A valine near the end of a helix sits at the heart of this site on a decarboxylase from Gammaproteobacteria. With nearby leucines it forms a small hydrophobic patch, bordered by threonines, charged side chains and exposed backbone. The binder is a nanobody (VHH) of 121 residues.

Target sequence: MPLTRIVLQEGRSEQALRTLSTLLHDTLVAEFAVPPDDCFQVIETLPAGRLIYDRHYLTGARSDNFILFLITAGKPRSREQKQNLYRALAARLHEVLGIHPDDVMIVIQFNTAEEWSFGGGKMFVPEAL

Starting nanobody sequence: EVQLVESGGRLVRTGGSLRLSCAASGRTSDIINFGWFRQAPGKEREVVAAIHVDDESAWHADFVKGRFTISRDNAKNTVYLQMNSLKPEDTAVYYCAAYELRSRRSLYLYWGQGTQVTVSS

A model of the two together, with the target as the first chain:
Amino acid sequence: MPLTRIVLQEGRSEQALRTLSTLLHDTLVAEFAVPPDDCFQVIETLPAGRLIYDRHYLTGARSDNFILFLITAGKPRSREQKQNLYRALAARLHEVLGIHPDDVMIVIQFNTAEEWSFGGGKMFVPEAL
Amino acid sequence: EVQLVESGGRLVRTGGSLRLSCAASGRTSDIINFGWFRQAPGKEREVVAAIHVDDESAWHADFVKGRFTISRDNAKNTVYLQMNSLKPEDTAVYYCAAYELRSRRSLYLYWGQGTQVTVSS
Repeated sequence: MPLTRIVLQEGRSEQALRTLSTLLHDTLVAEFAVPPDDCFQVIETLPAGRLIYDRHYLTGARSDNFILFLITAGKPRSREQKQNLYRALAARLHEVLGIHPDDVMIVIQFNTAEEWSFGGGKMFVPEAL
Repeated sequence: EVQLVESGGRLVRTGGSLRLSCAASGRTSDIINFGWFRQAPGKEREVVAAIHVDDESAWHADFVKGRFTISRDNAKNTVYLQMNSLKPEDTAVYYCAAYELRSRRSLYLYWGQGTQVTVSS
């Protein structure tokens, strides 16, 4: 059930954006036990000056490669699962795309199944009828 | 379907230099980057440097910054790691690696067999 908004400055190639999407999804599958076909993402690329962030708040140094991941998840995850997600996503982004870990910011908002409608005007019901 | 063959690992003295090579063959059209990893005895494998295929931008781990340089010869399908100012803690097996972006939103990581670098005091 996760829906992720990926917010970053424009200028990356289509291949880089596809890679970014793949890395996020693979990490959610591995660390949040997300089903492989449960992939919902919005990639938001912004012009310079439209993504505003502090370069040093609670981190070493952010660059123009800064990426914000806003994850909405429909069921809780443990402290360990969240820690593993943060670590694994930052590590893979560095290894595969050269994004420094200080450029990776993640915010998770948890809600419940009742806040989701996947279509047909229906509220999501876990282990439905 | 991608084969990676490293070469150039040997014994060198502290402060010395060494160039590692990685020849890539097979179906490489979906490879998005190449990288060098290393593994010292009793330690986890760690990334050393990587290079993008499409624009050849490169990045290096902090512990090798200024000493090691990754580069690529597209015409020869070969990736290099120039290693300068070598230290005993650089002693490890060095592995060439490549990431393939597959069509079903998956990444596959190919590994070479590794080449031993030993830095003596």

All structures here, and all judgments of whether a replacement helps or harms binding, are computed rather than measured. Numbering runs sequentially along each chain and follows no antibody scheme.

That central valine is target V96. In the starting model, binder N33 in CDR1 rests against it and hydrogen-bonds to its backbone, while binder Y99 in CDR3 touches it and hydrogen-bonds to target E95. From CDR2, W59 lies across target H94 through G98, and H52 meets target L97. Framework residues F37 and V47 also contact target E95. Along a neighbouring helix, binder I32 covers target Q15 and T19, binder L101 covers target R18 and T22, and binder L107 covers target T22 and L23. Binder R105 reaches target C39 in a loop.

Each variant makes replacements in the parent sequence, meaning the best nanobody so far.

## Variant 1: positions 59 and 99

Per the model, W to S at position 59 with Y to N at position 99 probably impairs recognition of the target severely. In the parent sequence, both aromatic rings touch target V96, and they hydrogen-bond to the target's H94 backbone and to its E95, respectively. Small polar side chains plausibly leave this surface uncovered, but the variant cannot be placed reliably, so its contacts are unknown.

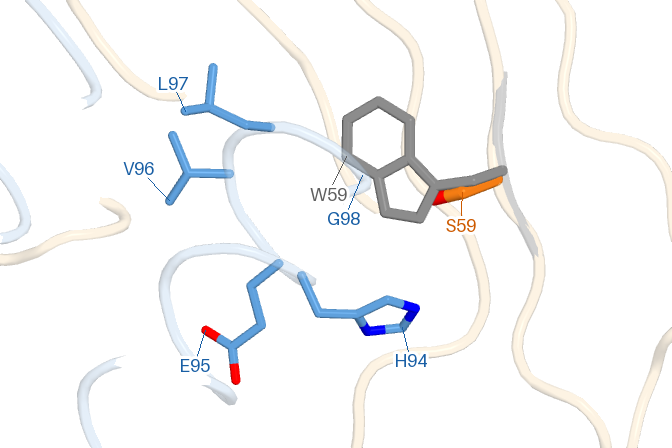
W to S at position 59, laid onto the parent's pose, with the old side chain gray, the new one orange and target H94 through G98 blue. Only one of the repeated predictions is pictured each time, with dashes for its possible hydrogen bonds; the discussion ignores those that don't recur across predictions.

## Variant 2: positions 32 and 106

Benchmarked against the parent sequence, the variant with I to S at position 32 and S to R at position 106 ranks far lower for predicted binding. Binder I32 leans on target Q15 and T19, while binder S106 only grazes target T22 and D26. Serine would offer less nonpolar surface, and arginine may be hard to accommodate despite the nearby acid. With no dependable model of the complex, both ideas remain inferences.

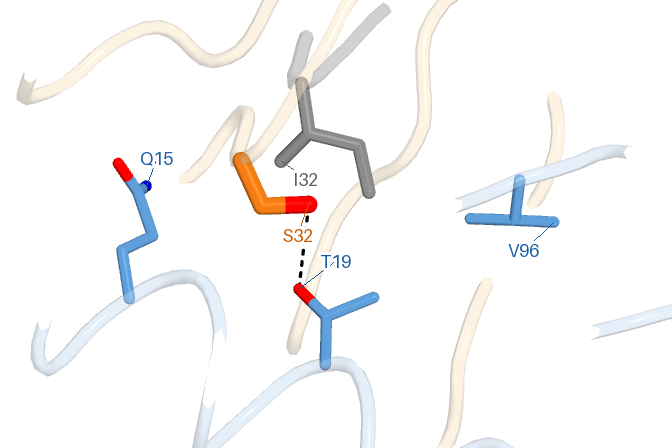
I to S at position 32, beside target Q15, T19 and V96.

## Variant 3: positions 99 and 105

For Y to I at position 99 with R to M at position 105, the predicted outcome is a large loss of affinity. Isoleucine cannot make the tyrosine's hydrogen bond to target E95. Methionine keeps a long chain where arginine meets target C39, but drops the charge. Either loss could matter, and the variant's orientation is unresolved.

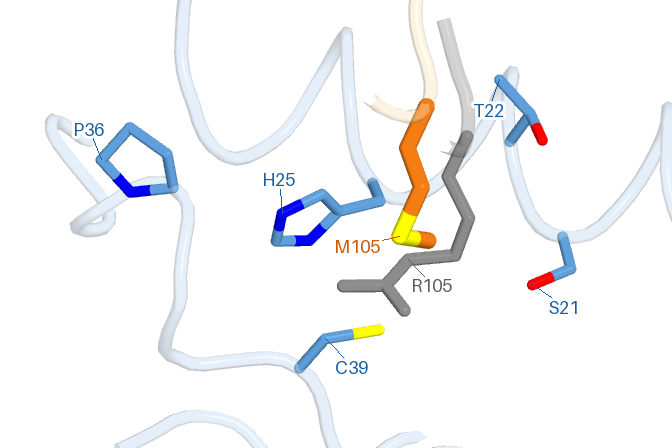
R to M at position 105, near target H25, P36 and C39.

## Variant 4: positions 99 and 105

The computed verdict on Y to V at position 99 with R to Y at position 105 is greatly reduced binding. Again no trustworthy placement emerges. Asparagine, isoleucine and valine at position 99 all accompany large setbacks, suggesting that tyrosine's reach toward target E95 and V96 is useful, although none is tested alone.

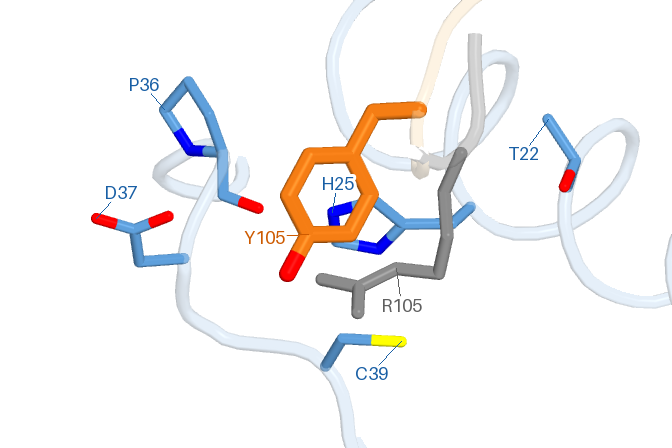
R to Y at position 105, near target H25, D37 and C39.

## Variant 5: positions 57 and 105

In the computational screen, S to T at position 57 with R to G at position 105 is predicted to weaken binding. Binder S57 has no persistent contact with the target, whereas glycine removes the whole side chain that meets target C39. That makes position 105 the likelier cause, though the new complex is too uncertain to confirm it.

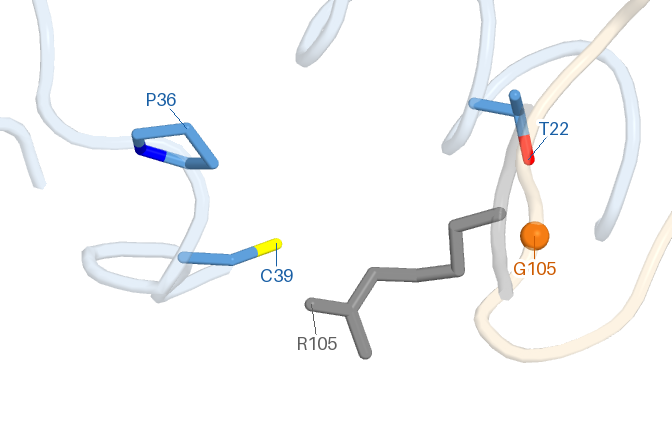
R to G at position 105, with target T22, P36 and C39.

## Variant 6: positions 52 and 107

The model suggests that H to S at position 52 with L to F at position 107 probably impairs recognition. Binder H52 touches target L97 and hydrogen-bonds to its backbone, and serine may be too short to do the same. A rigid phenylalanine may also fit less easily than leucine against target T22 and L23. No reliable structure separates these possibilities, and the starting design remains the parent sequence.

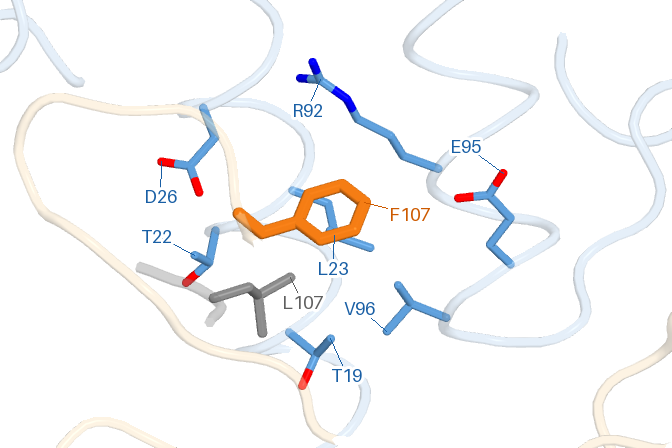
L to F at position 107, among target T22, L23, D26 and V96.

## Variant 7: positions 102 and 108

Compared with the parent sequence, the variant with R to S at position 102 and Y to S at position 108 ranks higher for predicted binding. Neither position holds a steady contact with the target before or after, so the contacts do not explain the gain. An effect on the shape of CDR3 is one possibility. Both serines are carried forward.

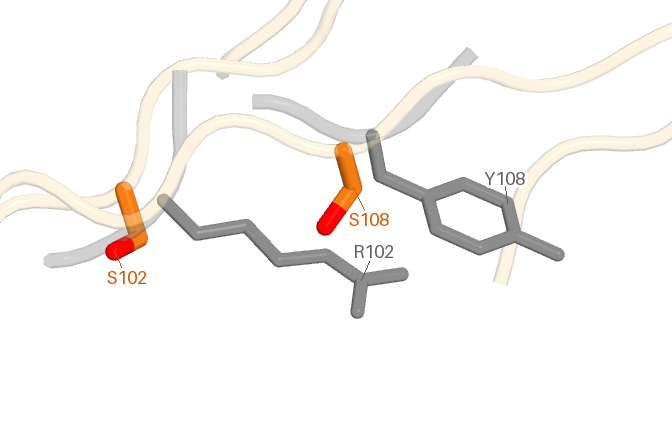
R to S at position 102 and Y to S at position 108, with no target residue close enough to draw.

## Variant 8: positions 107 and 109

With L to G at position 107 and L to F at position 109, the prediction is a gain of affinity. Position 107 gives up its contact with target L23 and now just brushes target T22 and D26. Position 109, previously unengaged, lays its new ring against target R92 and V96. An aromatic face suits both a valine and the long side chain of an arginine.

Binder Y99 now reaches target L23, perhaps using space that the leucine vacates. Meanwhile, binder H52 loses its hydrogen bond to target L97, and binder W59 loses packing against target H94 and E95. The pair wins despite these costs, and both replacements join the parent sequence.

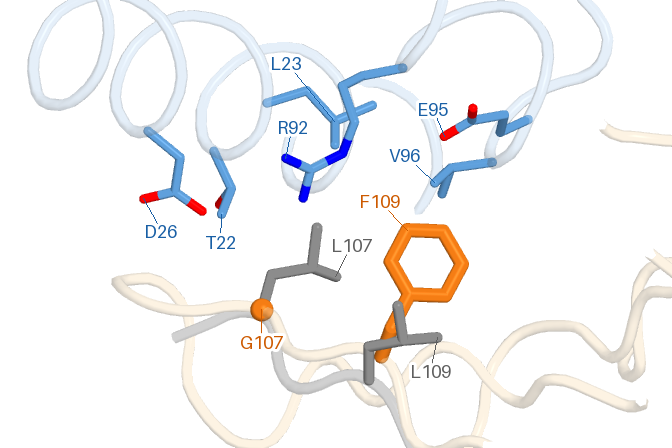
L to G at position 107 and L to F at position 109, with target T22, L23, D26, R92 and V96.

## Variant 9: positions 107 and 109

The modelled verdict on G to S at position 107 with F to E at position 109 is sharply reduced binding. The new contacts look attractive: serine hydrogen-bonds to target D26, glutamate forms a salt bridge with target R92, and binder R105 gains a hydrogen bond to target S21. However, the ring against target V96 is gone. Polar groups must shed water to pair up, so their bonds may fail to repay the loss of hydrophobic contact.

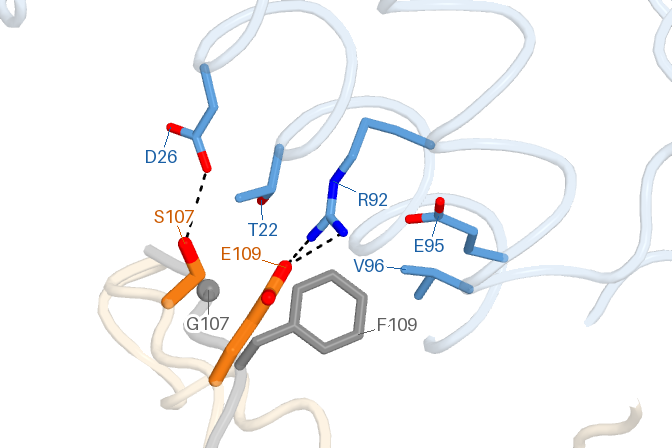
G to S at position 107 and F to E at position 109, with target D26, R92 and V96.

## Variant 10: positions 32 and 59

The screen predicts that I to Y at position 32 with W to H at position 59 weakens binding. Tyrosine keeps the contacts with target Q15 and T19 and extends to target V96 and L97. Histidine hydrogen-bonds to the target backbone at H94, E95 and G98, but lacks tryptophan's contact with target V96. The broad indole may be worth more than the added bonds, or tyrosine may be too bulky for its place.

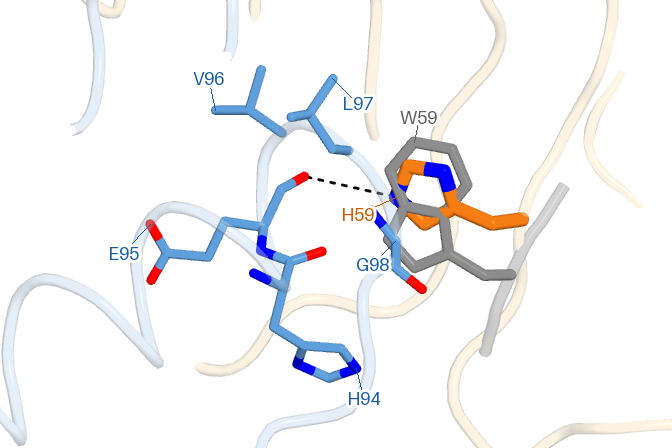
W to H at position 59, against target H94 through G98.

## Variant 11: positions 101 and 107

According to the model, L to Y at position 101 with G to S at position 107 probably damages recognition badly. In the parent sequence, binder L101 fits against target R18, T19 and T22, with binder G107 close to the same helix. Enlarging both could crowd that surface, although the variant has no convincing docked arrangement in which to check this.

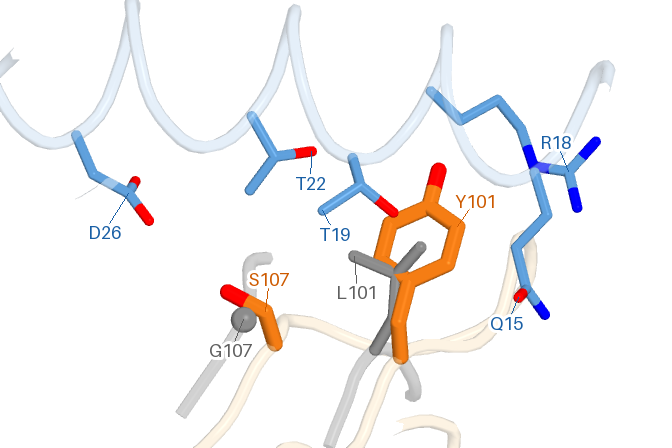
L to Y at position 101 and G to S at position 107, laid onto the parent's pose beside target R18, T19, T22 and D26.

## Variant 12: positions 58 and 107

Set against the parent sequence, the variant with A to T at position 58 and G to F at position 107 ranks much lower for predicted binding. Binder A58 makes no lasting target contact, while glycine lies close to target T22 and D26. The new geometry is uncertain, but phenylalanine here also accompanies the loss in variant 6, consistent with limited room for a ring.

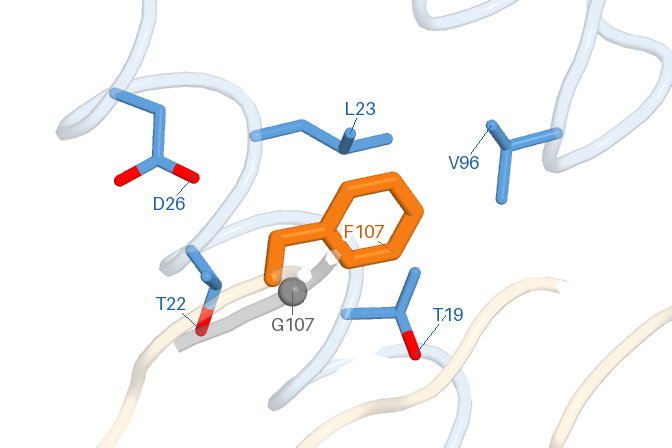
G to F at position 107, near target T22, L23 and D26.

## Variant 13: positions 32 and 52

The expected outcome of I to V at position 32 with H to L at position 52 is a gain of affinity. Valine keeps the contact with target T19 and lets go of target Q15. Binder H52 has no steady partner in the parent sequence, and leucine restores contact with target L97, a natural hydrophobic pairing.

Nearby, binder N33 gains packing against target V96 and a hydrogen bond to the backbone of target E95, while binder D54 gains one to target S13. The benefit may therefore be spread across CDR1 and CDR2, and neither replacement can take sole credit. Both enter the parent sequence.

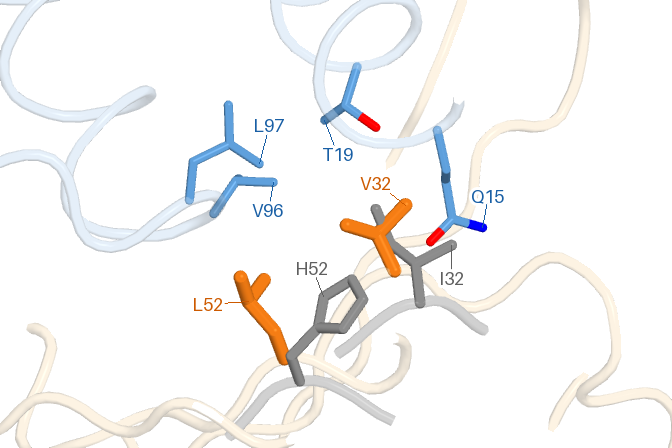
I to V at position 32 and H to L at position 52, with target Q15, T19, V96 and L97.

## Variant 14: positions 105 and 107

For R to G at position 105 with G to T at position 107, the computed verdict is much weaker binding. In the current parent sequence, binder R105 lies against target H25 and C39 and forms a salt bridge with target D37. Glycine gives all this up and merely skims target T22. Threonine at position 107 touches target T22 and hydrogen-bonds to target D26, but the parent's G107 already bonds to that aspartate through its backbone, so there is probably little compensation.

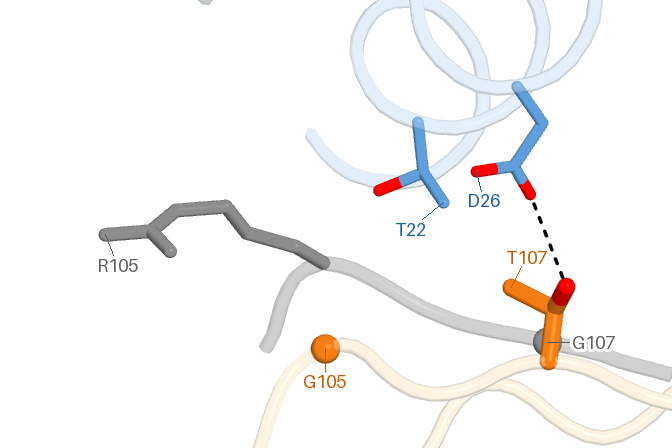
R to G at position 105 and G to T at position 107, with the old binder laid onto the new pose near target T22 and D26.

## Variant 15: positions 32 and 101

In the screen, V to Y at position 32 with L to Q at position 101 is predicted to weaken binding greatly. Tyrosine again spreads over target Q15, T19, V96 and L97. Glutamine hydrogen-bonds to target T19 and T22 but loses leucine's contact with target R18. Elsewhere, binder N33 and W59 lose packing against target V96 and H94, respectively, and the bond from binder D54 to target S13 disappears. The new side chains may make their own contacts at the expense of their neighbours.

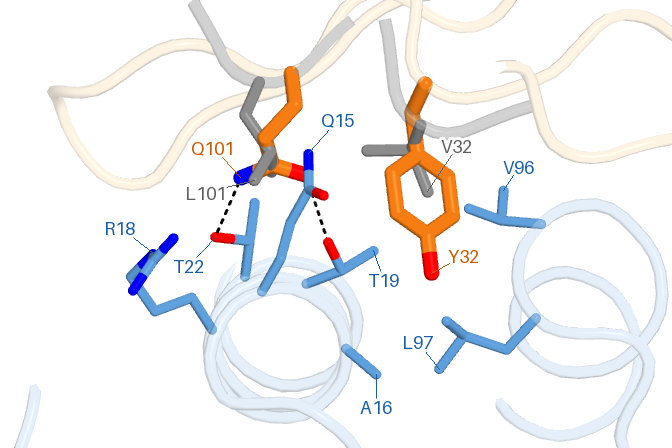
V to Y at position 32 and L to Q at position 101, with target Q15, R18, T19, T22, V96 and L97.

## Variant 16: positions 31 and 107

Per the model, I to V at position 31 with G to S at position 107 probably impairs recognition. Either side chain at position 31 makes only glancing contact with target Q15, and serine, like glycine before it, hydrogen-bonds to target D26. Binder V32 gains contact with target Q15, but binder R105 loses its contact with target C39. Even a small side chain at position 107 may shift CDR3 unfavorably.

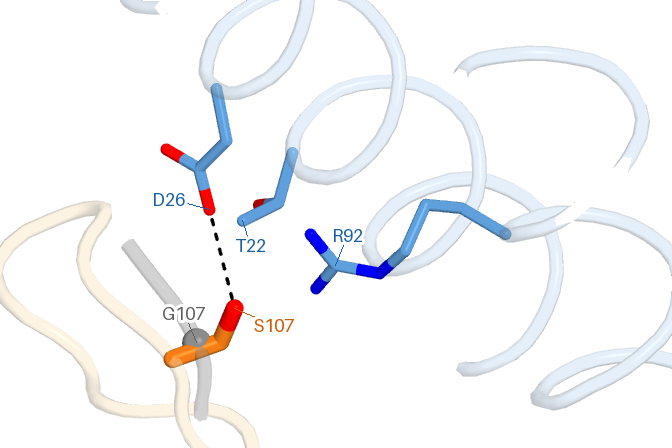
G to S at position 107, with target T22, D26 and R92.

## The final design

Variant 13 is the best overall, with far better predicted binding than the start and a confidently modelled interface. It carries I to V at position 32, H to L at position 52, R to S at position 102, L to G at position 107, Y to S at position 108 and L to F at position 109.

Final nanobody sequence: EVQLVESGGRLVRTGGSLRLSCAASGRTSDIVNFGWFRQAPGKEREVVAAILVDDESAWHADFVKGRFTISRDNAKNTVYLQMNSLKPEDTAVYYCAAYELSSRRSGSFYWGQGTQVTVSS

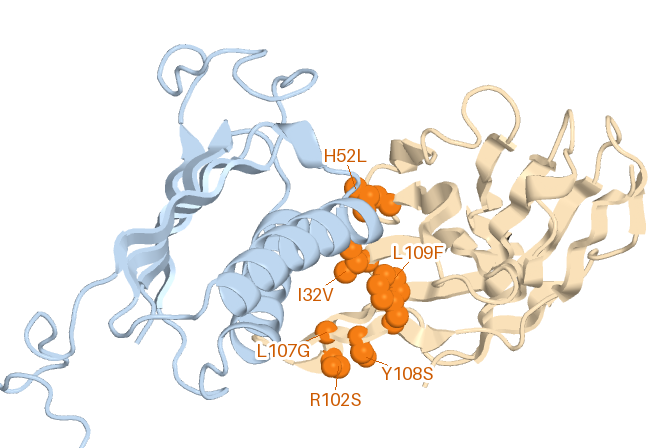
The whole final complex, with the target pale blue, the binder pale orange and the side chains that differ from the start as orange spheres.

## What this target wants

Because every variant changes a pair of positions, preferences at any one position are inferences. The predictions favor aromatic cover around target V96, supplied by binder W59, Y99 and F109. Binder N33 and W59 add hydrogen bonds to the target backbone, and framework F37 and V47 rest against target E95. Around this core they favor modest aliphatic side chains: binder V32 on target T19, binder L52 on target L97, and binder L101 along target R18, T19 and T22.

At the polar edge, the favored design pairs a long, positive R105 with target D37 and uses binder D54 to reach target S13. Glycine at position 107 lets the binder's backbone meet target D26, and serines at positions 102 and 108 are favored together despite making no steady contact.

The predictions argue against shrinking the core aromatics, removing the arginine at position 105, putting tyrosine at position 32 or 101, or restoring a side chain at position 107. They also discourage trading hydrophobic contact for extra hydrogen bonds or a salt bridge, since variants making that exchange at position 59, 101 or 109 all have weaker predicted binding.